Nanobody design against Immunity protein 50

The target is Immunity protein 50 from Bacillota: MSELIETLNLLWAGSIKRIDFNLLKHSISLDIEVIENASVLKYEVIFEGVSAYFFSNNEGDERLQIEPYDEGDYLELTSIHYIKEGIGNIIIESQREKWTKNWYASANFVLEIWSSYLFIEAKSLSVNGRTFKA

The starting nanobody binder, numbered sequentially like the target: QVQLVESGGGLVQPGGSLRLSCAASRSVSDFFRMGWYRQAPGKERESVASHFSNGLTLYADSVKGRFTISRDNAKNTVYLQMNSLKPEDTAVYYCTTISSSTGEESWGQGTQVTVSS

Predicted complex (target, then binder):
């Protein structure tokens, strides 16, 4: 638990160079680079047993303000957090189709990408080949 | 280490209201996430409400519209306002936080809420 948190903290303020969602393998992988004392540290982060994820661009109503890509733009992994008990269920419900209220998911990892959030529900996380059960 | 102390629990009649308080030993503006969980006898612990630093709030479906999470930065306190209480809300309620600076999760010791006639 605390070793997982210490490992996650190594990734804070890193640059996300690639993010890959593999639905067939139920995985999400990221290549992250962290600059520390003029050195570039490289991390491969792999979520496995992914049952759900949710991304929102920016917060609140500002999520609808989509700015065009500009040369030099990059994605910062501002922070990444583990929430052992999960954030609680997000329930998808239809006013017409009452049976759909059984569709739900939670999240136990939250990635802050600038002001955006990526919520991930996963069974394990690997960082440079070291695996942590969630 | 962050210390969290819950208060405000007690016995209340159905339809009544309670406000739970969670006093934190650090500024509540330093938390990435603040949350309330509850555990009834013989049941698994469940999330009741979450408040993230970006303003996102999430509520369990069973409490949506009746419960409100909020914070008071001046008092370093997180609240759970519980209205229209039902016997099903009977549980021990726990406050939790995740530090925005360390990523560490802290839990209070819990406060009992009992809803019965």
């Amino acid at each position: 638990m605390s070793e997982l948190i210490e490992t996650l903290n190594l990734l804070w303020a890193g640059s996300i160079k690639r993010i890959d969602f593999n639905l067939l393998k139920h995985s999400i992988s990221l290549d992250i680079e962290v600059i520390e004392n003029a050195s570039v540290l490289k991390y491969e982060v792999i979520f496995e047993g992914v049952s759900a994820y949710f991304f929102s661009n920016n917060e609140g109503d500002e999520r609808l303000q989509i700015e065009p890509y500009d040369e030099g733009d990059y994605l910062e992994l501002t922070s990444i957090h583990y929430i052992k008990e999960g954030i609680g269920n997000i329930i998808i419900e239809s006013q017409r189709e009452k049976w759909t209220k059984n569709w739900y998911a939670s999240a136990n990892f939250v990635l802050e990408i600038w002001s955006s959030y990526l919520f991930i529900e996963a069974k394990s996380l690997s960082v440079n080949g070291r695996t942590f059960k969630a | 280490q962050v210390q969290l102390v819950e208060s405000g629990g007690g016995l209340v009649q159905p339809g009544g209201s309670l406000r739970l308080s969670c006093a934190a030993s650090r500024s509540v503006s330093d938390f990435f996430r603040m949350g309330w969980y509850r555990q009834a006898p013989g049941k698994e612990r469940e999330s009741v409400a979450s408040h993230f630093s970006n303003g996102l709030t999430l509520y369990a479906d069973s409490v949506k519209g009746r419960f409100t999470i909020s914070r008071d930065n001046a008092k370093n306190t997180v609240y759970l306002q519980m209205n229209s209480l039902k016997p099903e809300d009977t549980a021990v309620y726990y406050c939790t936080t995740i530090s925005s600076s360390t990523g560490e999760e802290s839990w209070g010791q819990g406060t009992q809420v009992t809803v019965s006639s």

All structures and binding effects here are computed estimates that only experiments could confirm.

Q: Are the binder changes F32N, R33H and E104F together expected to be affinity-enhancing or affinity-reducing?

A: Expected to be strongly reducing, so the starting design remains the baseline. In CDR1, F32 rests against the target's H81, V110, E112 and Y117, and R33 against its I83. E104 in CDR3 only grazes target I5. The variant cannot be placed reliably, so its contacts are unknown. Swapping a broad aromatic ring for a small amide may contribute, but the trial cannot separate the three changes.

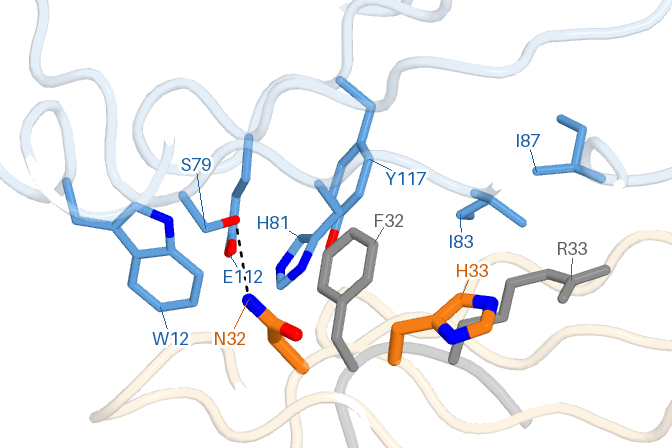
F32N and R33H near target H81, I83 and Y117, with old side chains gray, new ones orange and target residues blue. In every panel, a dashed line is a polar contact in that particular model; the description keeps to bonds found in a majority of the models.

Q: Should T102I with E105W go into the affinity-maturation round?

A: No; the pair is predicted to undermine binding severely. In CDR3, T102 hydrogen-bonds through its backbone to the target's helix residue N9, while E105 brushes target K84. No dependable binding mode emerges. Isoleucine keeps the backbone atoms needed for that bond, so the old contacts do not readily explain the loss.

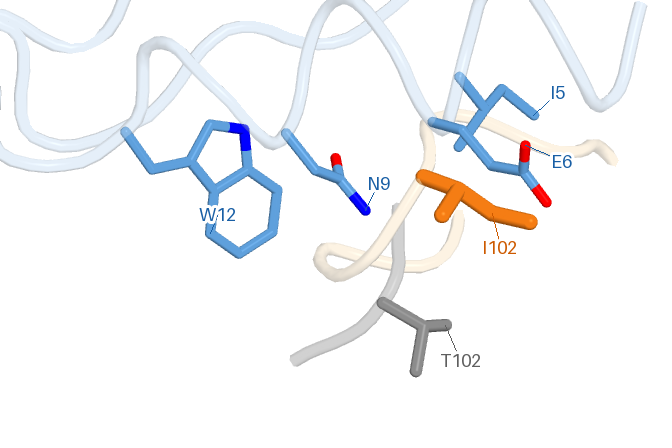
T102I overlaid on the baseline pose, near target I5, N9 and W12.

Q: Is binding impaired by R33N with G103E?

A: Yes, badly impaired in the prediction, with no settled arrangement for the complex. Asparagine shortens the side chain that reaches target I83. G103 in CDR3 lies lightly against the target's I5, W12 and H81, where glutamate may bring too much bulk and charge. Either change could be responsible.

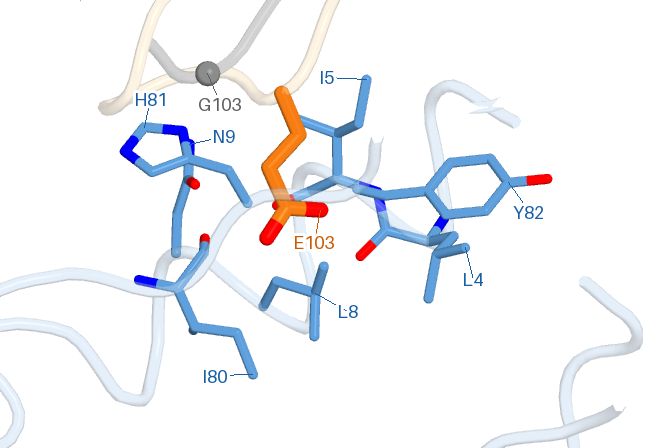
G103E overlaid on the baseline pose, near target I5, N9 and H81.

Q: Would F32V, N54S and S101P likely compromise the hold of the binder on the target?

A: Yes, the modelled hold is far weaker, and the binder's position becomes uncertain. Valine is hydrophobic but covers less surface than the F32 ring. Serine shortens N54, a CDR2 neighbor of target Y117, and proline restricts the CDR3 backbone where S101 skims target W12. Each is a plausible cost.

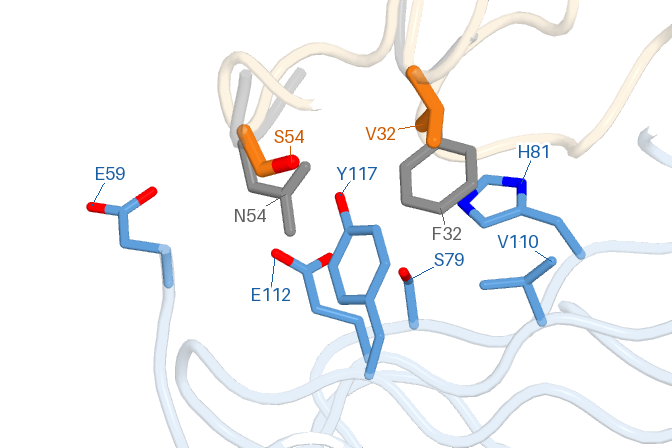
F32V and N54S overlaid on the baseline pose, near target H81, V110 and Y117.

Q: Weaker or stronger: the binder with N54D and T102S?

A: Predicted to be much weaker, with no trustworthy placement on the target. Both changes look mild: aspartate puts a charge beside target Y117, and serine removes a methyl group from the residue bonded to target N9. Repulsion from the target's nearby E59 or E112 is possible, but the contacts do not establish a cause.

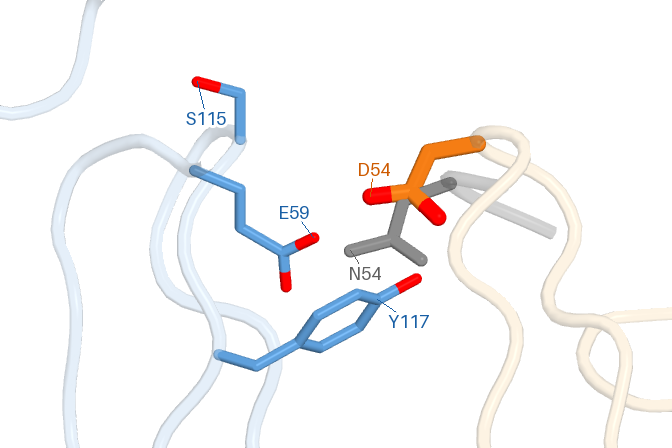
N54D near target E59, S115 and Y117.

Q: Would you keep the variant with S99D, S101A and T102W or drop it?

A: Drop it; predicted binding suffers greatly. In CDR3, S99 and S101 make only faint contact with target W12, and S99 also with target H81. Adding a charge and a large ring, and removing a serine hydroxyl, may disturb how this loop meets the target around N9. With no credible model of the complex, that remains an inference.

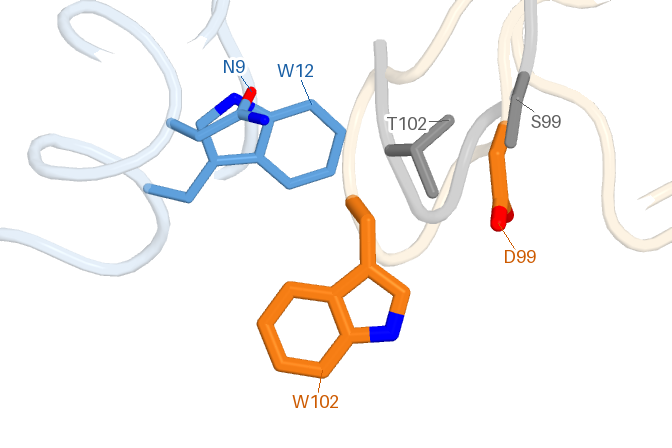
T102W and S99D near target N9 and W12.

Q: Are F32S, L56Y and S100W expected to be affinity-enhancing or affinity-reducing?

A: Expected to be sharply reducing, and the variant finds no clear resting place. Serine gives up the ring at binder position 32. Tyrosine enlarges L56, a CDR2 residue lying against target F119, and tryptophan enlarges S100 at the fringe of target W12. Aromatic neighbors can pair well, but any such gain here fails to rescue the combination.

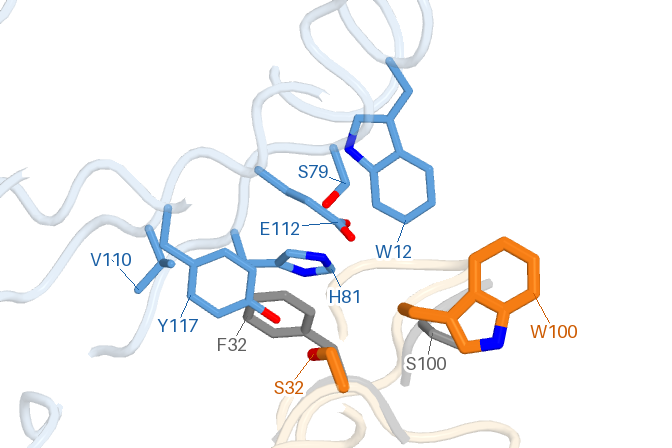
F32S and S100W overlaid on the baseline pose, near target W12, H81 and Y117.

Q: Should F32R with T102D go into the affinity-maturation round?

A: No; computed binding falls steeply. Arginine could in principle pair with target E112, but it also brings charge to the surface F32 covers around target V110 and Y117. Aspartate adds another charge beside target N9. The prediction is too uncertain to show a salt bridge or any other new contact.

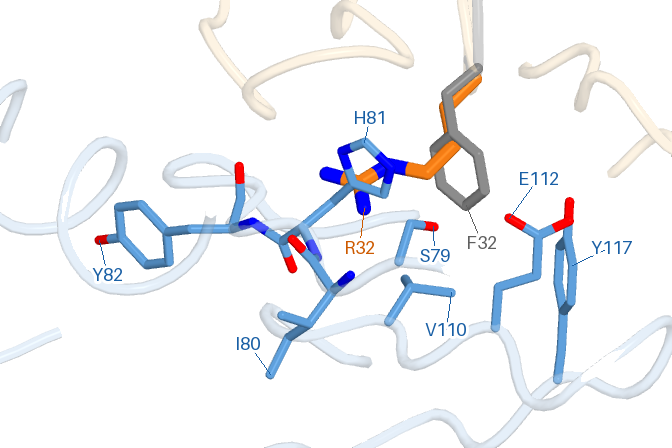
F32R overlaid on the baseline pose, near target H81, V110, E112 and Y117.

Q: Is binding impaired by N54R with S100I?

A: Yes, predicted binding is heavily impaired. A long, positive side chain replaces the amide beside target Y117, and a branched hydrophobic one replaces the serine near target W12. The complex is left ill-defined, and the modest original contacts do not reveal which change matters.

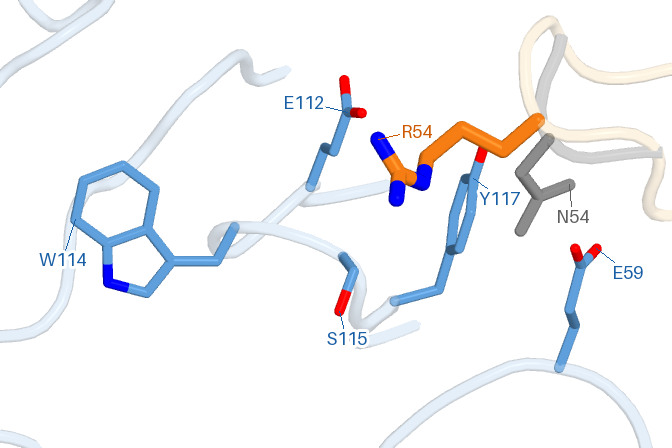
N54R near target E59, E112 and Y117.

Q: Would S53N, I98L and G103P likely compromise the binder's hold?

A: Yes, the predicted hold loosens drastically, with no convincing fit. S53 in CDR2 hydrogen-bonds to target Y117, and I98 in CDR3 nestles against target H81 and I83. Asparagine moves the bonding group, leucine moves the branch point, and proline stiffens the loop. These close fits may depend on shape as well as chemical class.

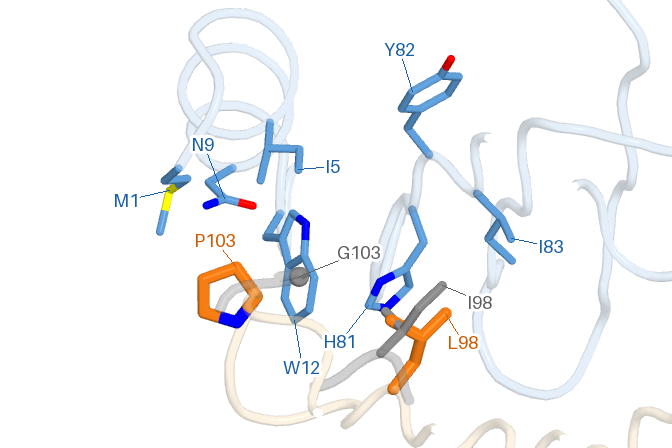
G103P and I98L near target W12, H81 and I83.

Q: Weaker or stronger: the binder with R33W and G103S?

A: Stronger in the prediction, and this variant becomes the baseline. W33 keeps the contact with target I83, offering a broad, uncharged ring that plausibly suits this hydrophobic residue better than arginine does. Where G103 made only glancing contacts, S103 sits against target W12 and H81 and hydrogen-bonds to H81. Both changes carry forward, though their separate contributions are unknown.

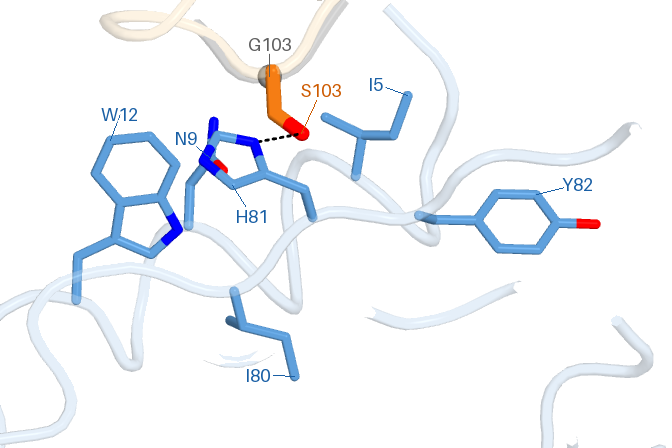
G103S near target W12 and H81.

Q: Would you keep the variant with N54V and E104Y or drop it?

A: Drop it; modelled binding is far poorer than the new baseline's. Valine removes the polar amide next to target Y117, while tyrosine replaces a glutamate that now leans on target M1. The variant has no reliable bound position, and the old contacts leave the size of the loss unexplained.

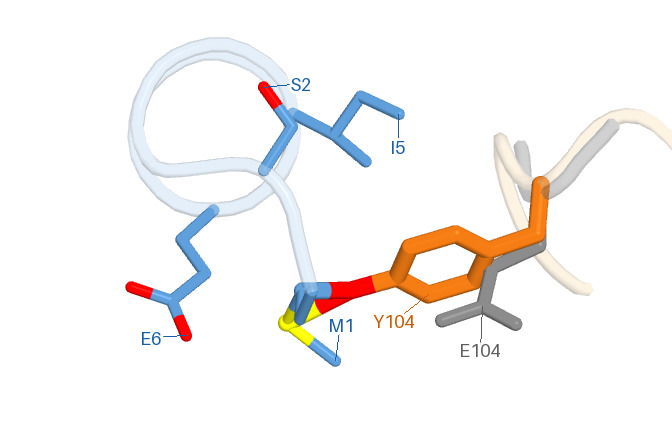
E104Y near target M1 and I5.

Q: Are F32I and L58R expected to be affinity-enhancing or affinity-reducing?

A: Expected to be greatly reducing, with the binding mode unresolved. Isoleucine lacks the flat ring that F32 presents to target H81, V110 and Y117. In CDR2, L58 makes a hydrophobic contact with the target's loop residue I87, a partner that offers nothing to balance arginine's charge. Either mismatch could contribute.

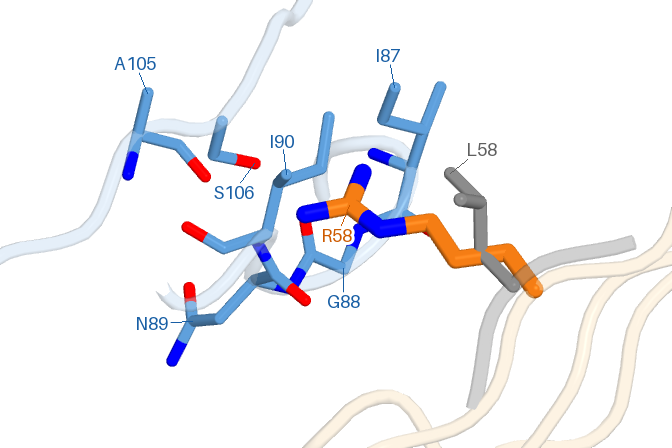
L58R overlaid on the baseline pose, near target I87, N89 and I90.

Q: Should M34V, L58I and S103G go into the affinity-maturation round?

A: Yes; together they are predicted to boost binding, and all three join W33 in the baseline. I58 keeps the contact with target I87 and also reaches target I90, which may improve the hydrophobic fit. Position 34 in CDR1 has no consistent target contact as methionine or valine, so any effect there is probably indirect.

Restoring G103 gives up the hydrogen bond to target H81 and leaves only light contacts with target I5, W12 and H81. That bond is therefore dispensable in this combination, although the reversal's own effect is not isolated.

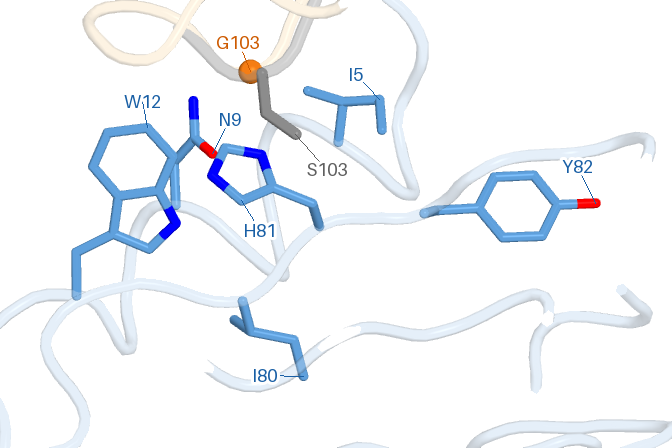
S103G near target I5, W12 and H81.

Q: Is binding impaired by S50H, Y59W and E105N?

A: Yes, the calculation has it severely impaired and cannot position the variant with confidence. S50 in CDR2 touches target I87 and hydrogen-bonds to its backbone, a close approach that histidine may be too large to preserve. Y59 and E105 only skim target N89 and K84, respectively, but their replacements could also contribute.

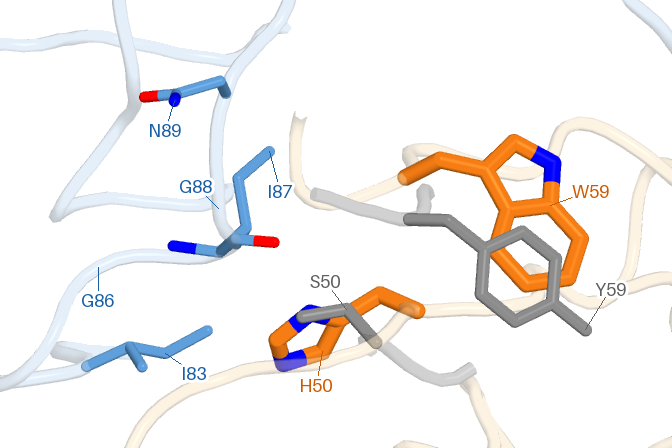
S50H and Y59W near target I87, G88 and N89.

Q: Would N54R, L56F and Y59Q likely compromise the binder's hold?

A: Yes, the predicted hold weakens, so the baseline stays. R54 retains the contact with target Y117, adds one with target S115 and forms a salt bridge with target E112. F56 meets target F119 as leucine did, while Q59 loses the faint contact with target N89. These contacts do not explain the decline well, but they show that a new salt bridge need not mean a better design.

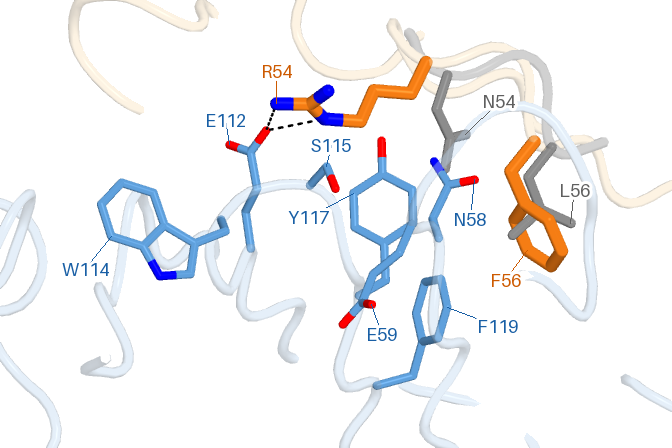
N54R and L56F near target E112, S115, Y117 and F119.

The best design overall differs from the start by R33W, M34V and L58I. Its predicted binding is far better, and its interface is modelled with moderate confidence.

Its sequence is: QVQLVESGGGLVQPGGSLRLSCAASRSVSDFFWVGWYRQAPGKERESVASHFSNGLTIYADSVKGRFTISRDNAKNTVYLQMNSLKPEDTAVYYCTTISSSTGEESWGQGTQVTVSS

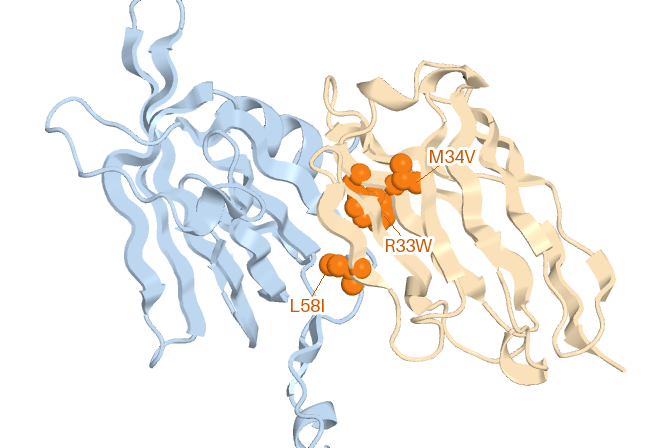
The final complex, with the target pale blue, the binder pale orange and the side chains that differ from the start as orange spheres.

What does this target want from a binder? The predictions favor aromatic and aliphatic side chains over its strands. The binder's F32 covers target H81, V110 and Y117, and F52 covers target I87, V110, Y117 and F119. Binder W33 and I98 share target I83, L56 meets target F119, and I58 spans target I87 and I90.

Around this core, the models favor well-placed polar groups. Binder Y37 and S50 hydrogen-bond to the backbone of target G86 and I87, respectively. Target E85 forms a salt bridge with the binder's framework R45 and touches its Y37 and W107. Binder N54 sits beside target Y117, and the T102 backbone bonds to target N9.

The predictions argue against replacing F32, N54 or T102, enlarging S50, or putting charge at binder position 58. They favor glycine or serine at 103 over glutamate or proline, and give no support to added bulk along CDR3. Because every trial combines changes, these preferences are inferences about individual positions that single changes would need to test.